Substitutions in a minibinder against ketopantoate hydroxymethyltransferase

The target is ketopantoate hydroxymethyltransferase from Brevibacillus.

Target sequence: MLTDHLLEGQANALESAFYSAEVELDDKIVPVSLLKIRQSVDKVTFLIRLSASMTGIVTKCIVKDVNGQVVWEDCLQMEKPNREITLSIPIELQWKAGE

Starting binder: DYVMPFSFTFDQKEEKVVIRANDRVQELPNVPKDMPEKEVIRKQIEFLKAFAKNNPGKKGMAQYLIDYNESQL

This is the structural model for those sequences.
Amino acid sequence: MLTDHLLEGQANALESAFYSAEVELDDKIVPVSLLKIRQSVDKVTFLIRLSASMTGIVTKCIVKDVNGQVVWEDCLQMEKPNREITLSIPIELQWKAGE
Amino acid sequence: DYVMPFSFTFDQKEEKVVIRANDRVQELPNVPKDMPEKEVIRKQIEFLKAFAKNNPGKKGMAQYLIDYNESQL
């Protein structure tokens, strides 16, 4: 049987892996703000904030580790308005008990 | 405004591990709740390797999980 220790360890590993964020905006990679919210021992949400002054078409969301290795890349198609936008990556490592 | 969800779930009733990444689902069947933990870890490592192959944009994240699970053997 898996323990809460194993779930917590996996969440800790991911929290450390998500170090910095970038987006592809009008075909150019630009750095963006990354915030981490640890909600529980097995749940963490990463928030990527695109400042109001960033405008254009966002086609990629990229998160890198401390060594610059890509750990998360996702494609999207979003027209960025002249207002702050938050992209979120909610991560949940859990078990679902039987009934 | 924009959500890219990920979950990694041990489903004890269905006896499986489920990865959901955005709207994609991968399952590892035949993982009963009484399986020894190290056997679960070994199966999880192989499952995460397969996930990484199928989802190259998330390969780096999967490797962090693989490395952690290997450390528990």

All structures here are models, and the effects on binding are computed estimates that no experiment has tested.

1. Introducing Gln12 to Trp and Glu37 to Lys is predicted to lower affinity relative to the template, our best design so far. Binder Trp12 keeps glutamine's contacts and reaches the target's Trp95 and Gly98, while position 37 only grazes the target with either residue. Binder Tyr2, Thr9 and Phe10 each lose packing, which may outweigh the gain.

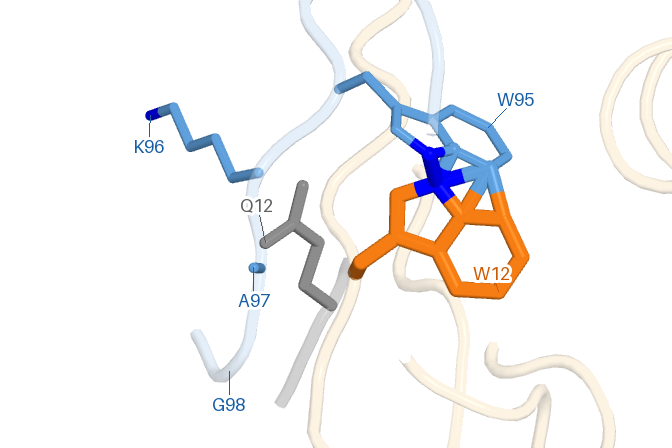
Gln12 to Trp beside target residues Trp95 to Gly98, with the old side chain gray, the new one orange and the target's residues blue. These views use one predicted model apiece and draw its polar contacts as dashes; only those that persist from model to model count as bonds in the text.

2. What Phe8 to Leu produces is tighter predicted binding. In the binder's first strand, leucine keeps the backbone hydrogen bonds to the target's Glu92 and Gln94 but gives up packing against Leu93. Binder Ser7 now rests against target Glu92, so perhaps the smaller side chain lets the strand settle. This becomes the template.

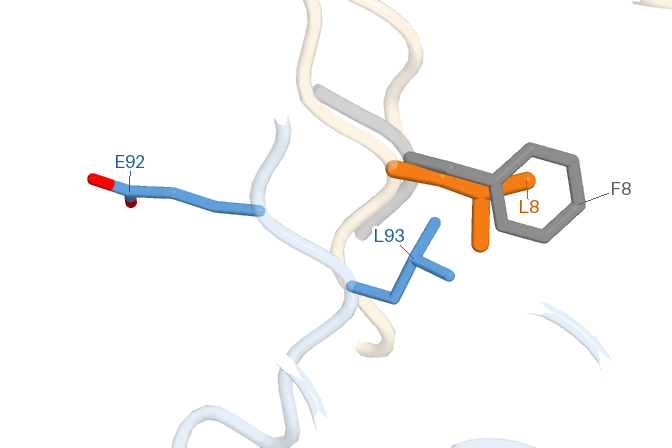
Phe8 to Leu near the target's Glu92 and Leu93.

3. The predicted effect of Val17 to Leu with Asn69 to Leu is that binding gets stronger. Binder position 17 makes no lasting target contact either way. In the second helix, Leu69 trades a hydrogen bond to target Gln10 for packing against it. Binder Gln44 also loses its bond to Gln10, while Gln72 gains contact with target Leu6. Nonpolar packing may suit this target helix, though neither substitution is tested alone. We carry both forward.

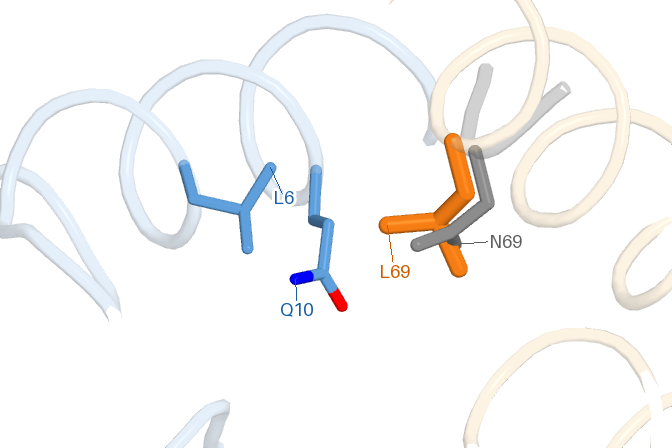
Asn69 to Leu beside the target's Leu6 and Gln10.

4. The complex between the target and the Leu8 to Ala, Phe10 to Leu variant is predicted to be less tight than the template's. Binder Ala8 keeps its backbone bonds. Leu10 still touches target Trp95 but loses the backbone bond to Gln94, suggesting that the two smaller side chains support the strand less well.

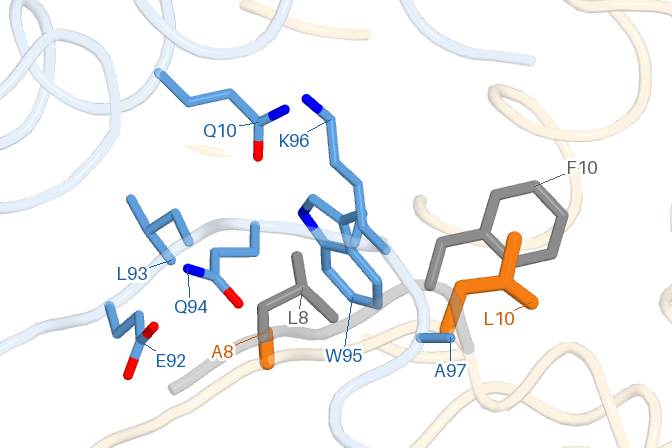
Leu8 to Ala and Phe10 to Leu along target residues Glu92 to Ala97.

5. With Ile41 to Lys, the computed interaction is essentially unaffected. In the binder's first helix, lysine packs against target Leu6 as isoleucine does, presumably through its hydrocarbon stem. Binder Tyr68 and Gln72 lose hydrogen bonds to target His5, and Leu69 leaves target Gln10, at no evident cost. We keep Ile41.

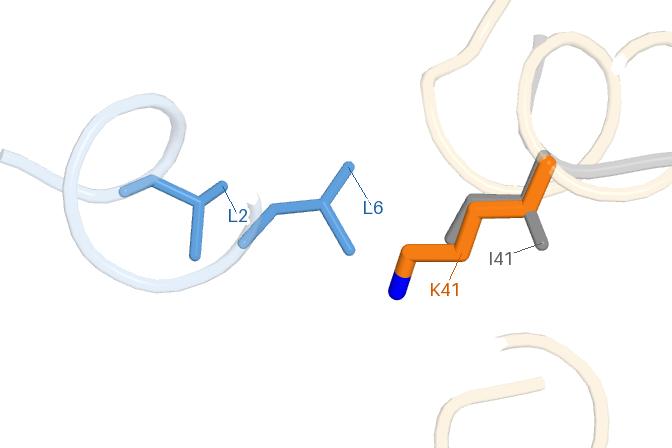
Ile41 to Lys near the target's Leu2 and Leu6.

6. Introducing Ser7 to Gly and Leu8 to Ser sharply lowers the predicted affinity. Both positions lose their hold on the target, including the backbone bonds to Glu92 and Gln94. The binder shifts, and its Tyr2 lets go of target Thr86, Leu87 and Ser88. Flexible glycine beside a small polar residue plausibly destabilizes the strand.

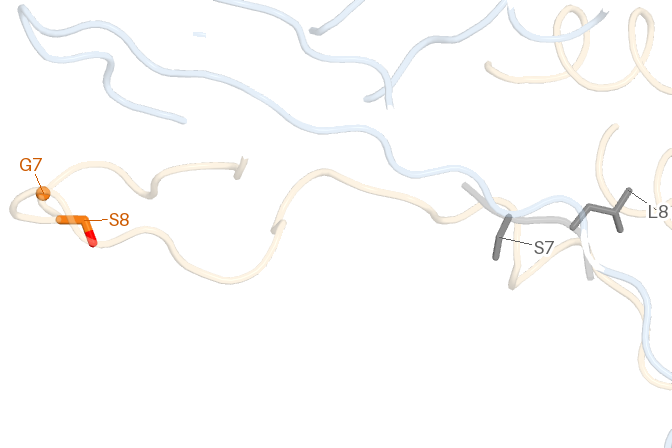
Ser7 to Gly and Leu8 to Ser, with the old binder laid onto the new pose and no target residue close enough to draw.

7. What Tyr2 to Asn and Glu37 to Leu produce is tighter predicted binding. Binder Asn2 keeps contact with target Leu87 and Ser88 but drops Leu76 and Thr86, while binder Met4 picks up Leu87. Position 37 moves from target Leu2 to Trp95, whose ring is a natural partner for leucine. We cannot divide the credit, and both substitutions enter the template.

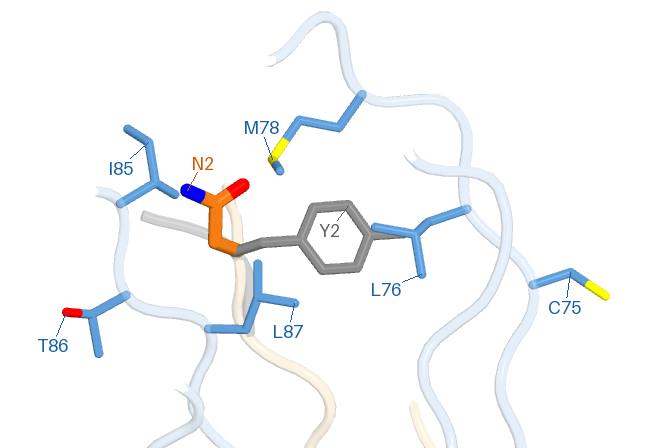
Tyr2 to Asn near the target's Leu76, Thr86 and Leu87.

8. The predicted effect of Phe6 to Val with Leu8 to Val is that binding gets much weaker. Binder Val8 keeps its backbone bonds and touches target Leu93. Val6 still meets target Trp72 but loses Ile91 and the backbone bonds to Pro90 and Glu92. The binder shifts and its Met4 loses contacts, suggesting that the larger ring at position 6 helps seat this segment.

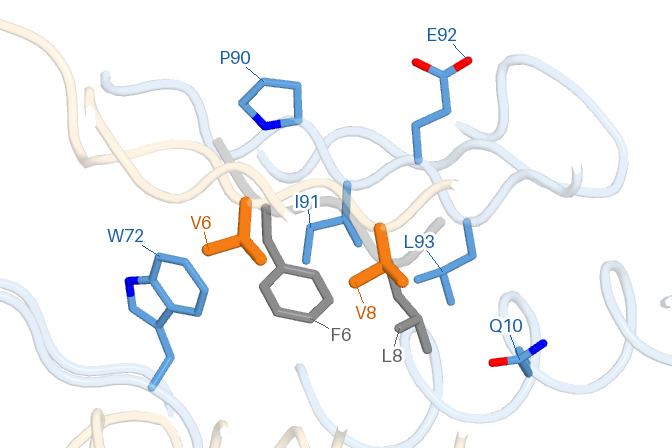
Phe6 to Val and Leu8 to Val near the target's Trp72 and Pro90 to Leu93.

9. The complex with the Phe10 to Gln, Gln44 to Met variant is modeled as far less tight than the template's. Binder Met44 packs against target Leu2 and Trp95, where glutamine makes only glancing contact. But binder Gln10 loses phenylalanine's backbone bonds and Trp95 packing, and the binder moves, disengaging its Asn2 and Val3. A polar amide seems a poor replacement for the ring.

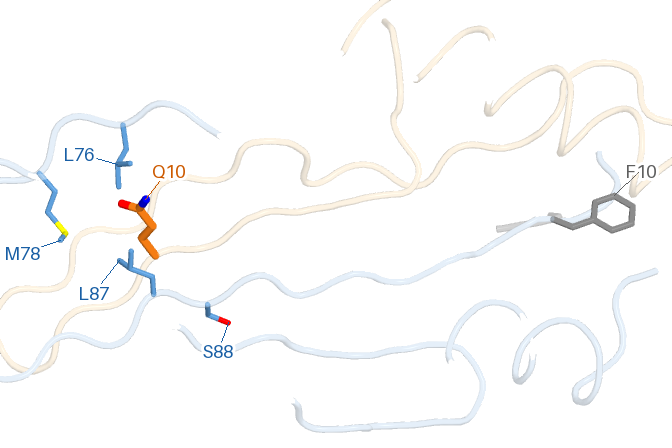
Phe10 to Gln, with the old binder laid onto the new pose and the target's Leu76, Met78, Leu87 and Ser88 drawn.

10. With Thr9 to Leu and Phe10 to Leu, interaction is predicted to be strongly disfavored. Binder Thr9 normally hydrogen-bonds to target Gln94 and lies against Lys96, beside Phe10 on Trp95. Neither leucine holds a steady contact, and the binder shifts again. Losing a hydroxyl and a ring together may undo the strand pairing.

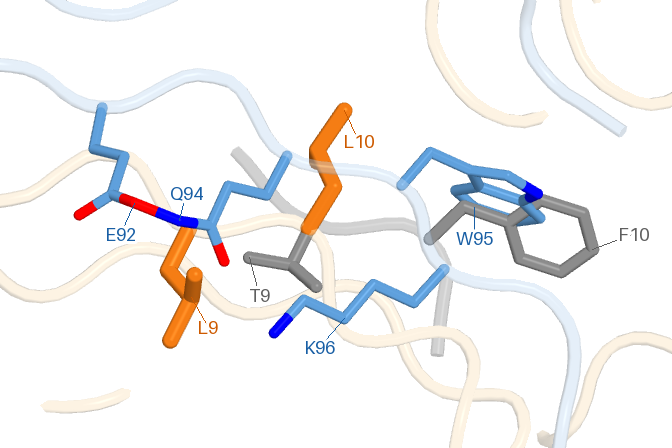
Thr9 to Leu and Phe10 to Leu with the target's Glu92, Gln94, Trp95 and Lys96.

11. Introducing Lys58 to Phe lowers the predicted affinity. Either side chain in this binder loop packs against target Trp72, but only lysine forms a salt bridge with Asp74. Binder Met4 also loses contact with that aspartate. Since this substitution comes alone, it gives good reason to think the positive charge matters.

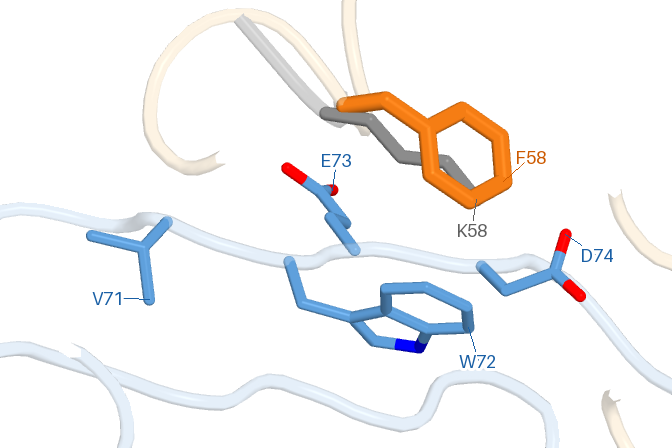
Lys58 to Phe beside the target's Trp72 and Asp74.

12. What Leu37 to Pro produces is essentially unaltered binding in the model. Binder Pro37 packs against target Leu2 instead of Trp95, and binder Lys13 gains contact with target Gly98. Proline is often tolerated at the start of a helix, and one nonpolar contact may replace the other. We keep leucine.

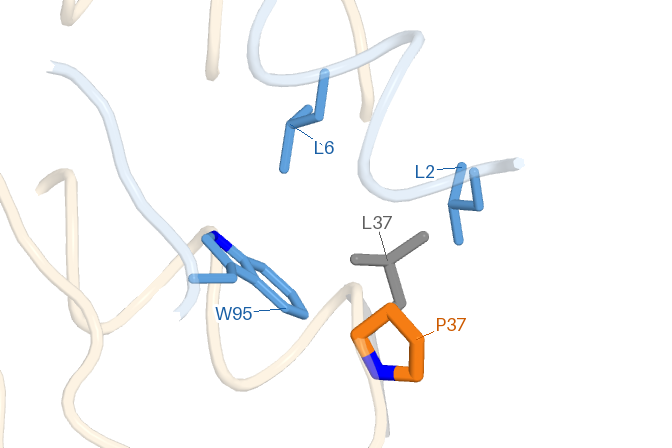
Leu37 to Pro near the target's Leu2, Leu6 and Trp95.

13. The expected effect of Gln72 to Arg is that binding gets neither stronger nor weaker. Near the end of the binder's second helix, arginine keeps the packing on target Leu6 but loses the hydrogen bond to His5. As in design 5, that bond appears dispensable. The template stands.

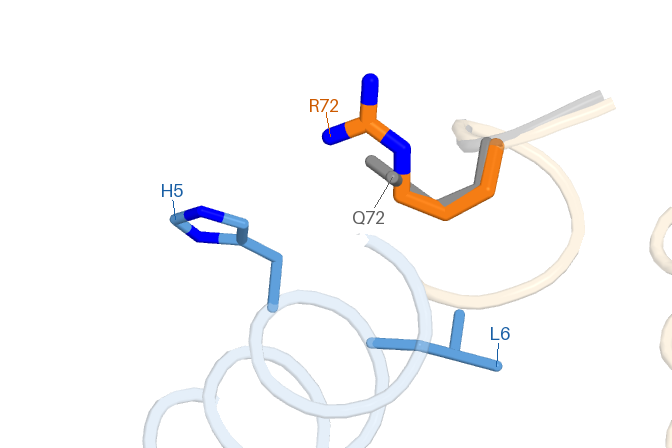
Gln72 to Arg beside the target's His5 and Leu6.

14. The complex with the Asn2 to Thr variant is predicted to be about as tight as the template's. Binder Thr2 loses packing against target Leu87 but retains the backbone bond to Ser88, which needs no particular side chain. We keep asparagine.

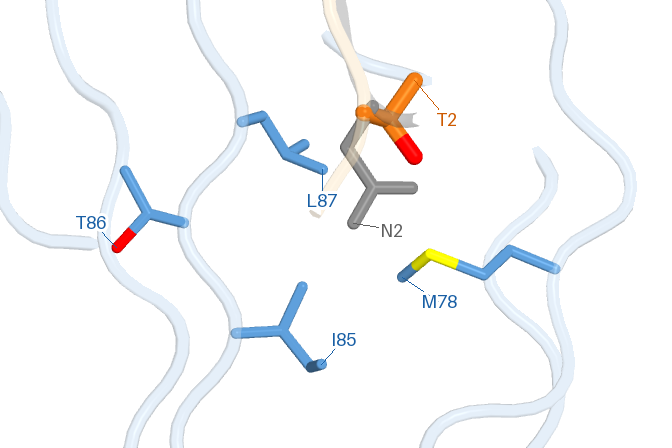
Asn2 to Thr near the target's Ile85, Thr86 and Leu87.

15. With Gly60 to Ser, the modeled interaction is about the same. Binder Gly60 hardly reaches the target, whereas serine hydrogen-bonds to the target's Gln69 and Val70 backbone and packs against Gln69 and Val71. These added contacts do not explain the flat result, and the template stays.

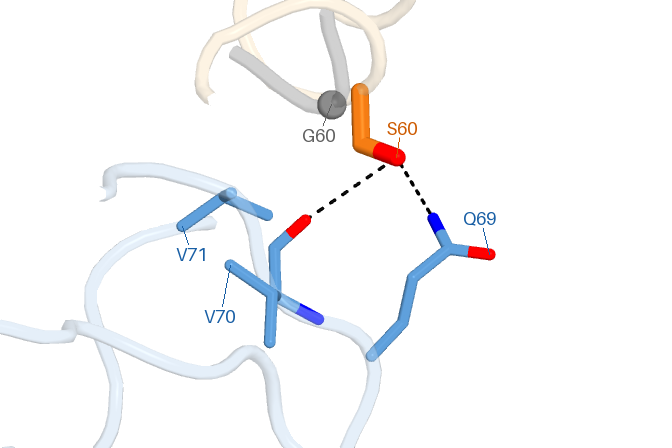
Gly60 to Ser beside the target's Gln69, Val70 and Val71.

16. Introducing Phe10 to Tyr and Leu37 to Glu is expected to lower affinity. Binder Tyr10 touches target Met1 and Trp95 but loses the backbone bonds to Gln94 and Lys96, and binder Thr9 and Gln12 lose hydrogen bonds too. Glu37 leaves Trp95 for the target's Thr3 backbone and Leu6. The new contacts apparently fail to compensate for the frayed strand pairing.

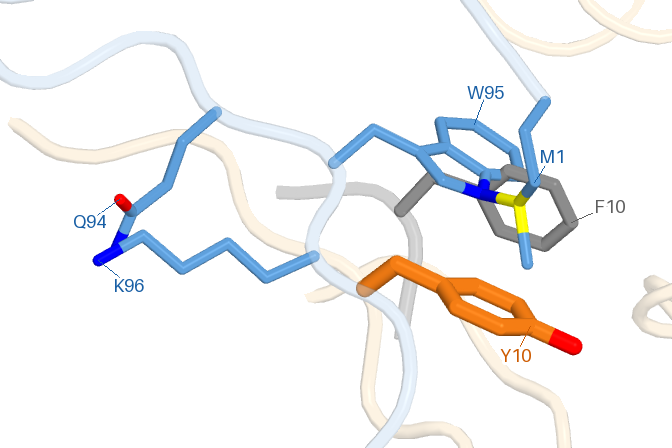
Phe10 to Tyr with the target's Met1, Gln94, Trp95 and Lys96.

17. What Lys33 to Asn and Leu37 to Val produce is weaker predicted binding. Binder position 33 has no stable target contact with either residue. Val37 exchanges target Trp95 for Leu2, and binder Leu69 loses target Leu6. Proline makes the same exchange at position 37 without penalty, so that exchange alone cannot explain this result.

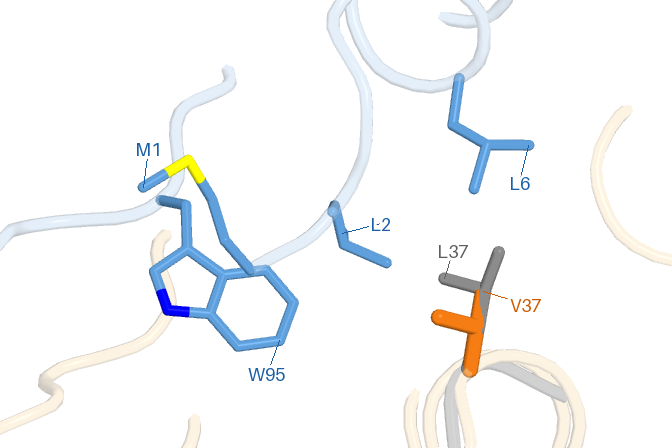
Leu37 to Val near the target's Leu2, Leu6 and Trp95.

18. The computed effect of Phe10 to Leu with Lys33 to Glu is that binding gets much weaker. Binder Leu10 keeps its backbone bonds but loses target Trp95, and binder Met4, Pro5 and Thr9 also shed packing. Losing the ring may loosen the whole segment, although the charge reversal at position 33, still away from the target, could contribute.

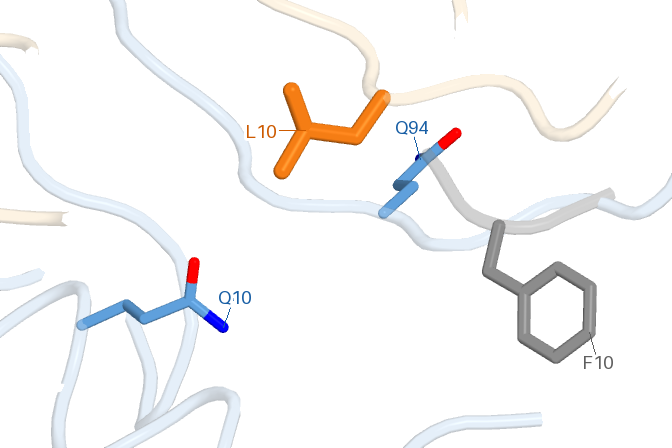
Phe10 to Leu, with the old binder laid onto the new pose and the target's Gln10 and Gln94 drawn.

19. The complex with the Asn2 to Val, Tyr68 to Phe variant is predicted to be about as tight as the template's. Binder Val2 keeps asparagine's contacts and adds a backbone bond to target Thr86. Phe68 loses the hydrogen bond to the target's His5 backbone but still packs on Leu6, Gly9 and Gln10, suggesting that the ring matters more than the hydroxyl. Neither substitution is kept.

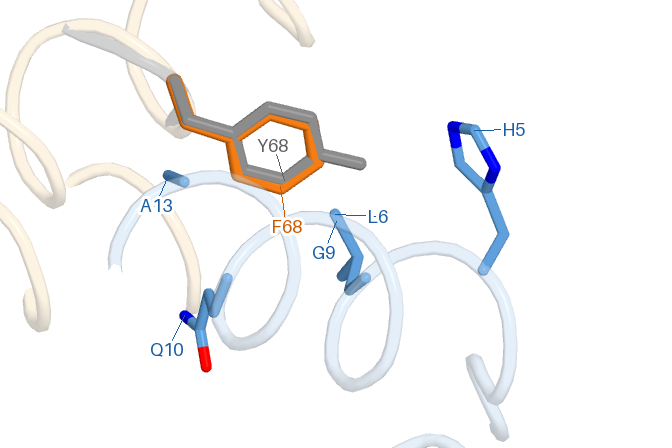
Tyr68 to Phe against the target's His5, Leu6, Gly9, Gln10 and Ala13.

The best overall is design 7, carrying Tyr2 to Asn, Phe8 to Leu, Val17 to Leu, Glu37 to Leu and Asn69 to Leu. It is predicted to bind far better than the starting binder, with a confidently modeled interface.

Final binder: DNVMPFSLTFDQKEEKLVIRANDRVQELPNVPKDMPLKEVIRKQIEFLKAFAKNNPGKKGMAQYLIDYLESQL

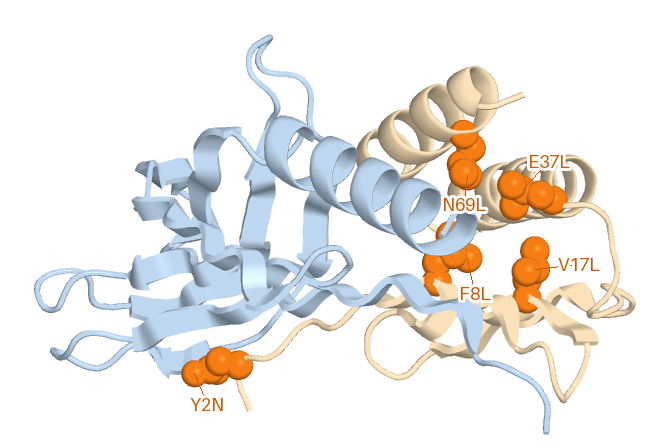
The final complex, with the target pale blue, the binder pale orange and the side chains that differ from the start as orange spheres.

So what does this target want? The predictions favor an extended binder segment paired, backbone to backbone, with target residues Ser88 to Lys96. They favor binder Phe6 against target Trp72 and Ile91, leucine over phenylalanine at position 8, Thr9 bonded to target Gln94, and Phe10 against target Trp95. Every design that replaces Phe10 fares worse, though each carries a second substitution.

They also favor a positive charge at binder position 58, facing target Asp74, and nonpolar packing from binder Leu37, Leu69 and a ring at 68. Binder Met4, Met61, Tyr64 and Leu65 pack against the target in the final model, but are never varied. Positions 2, 41, 60 and 72 tolerate the alternatives tried alone.

The predictions argue against stripping side chains from the binder's first strand, replacing its phenylalanines at 6 and 10, or giving up the Lys58 salt bridge. Extra contacts at the margins do not reliably help, and they do not make up for disrupted strand pairing.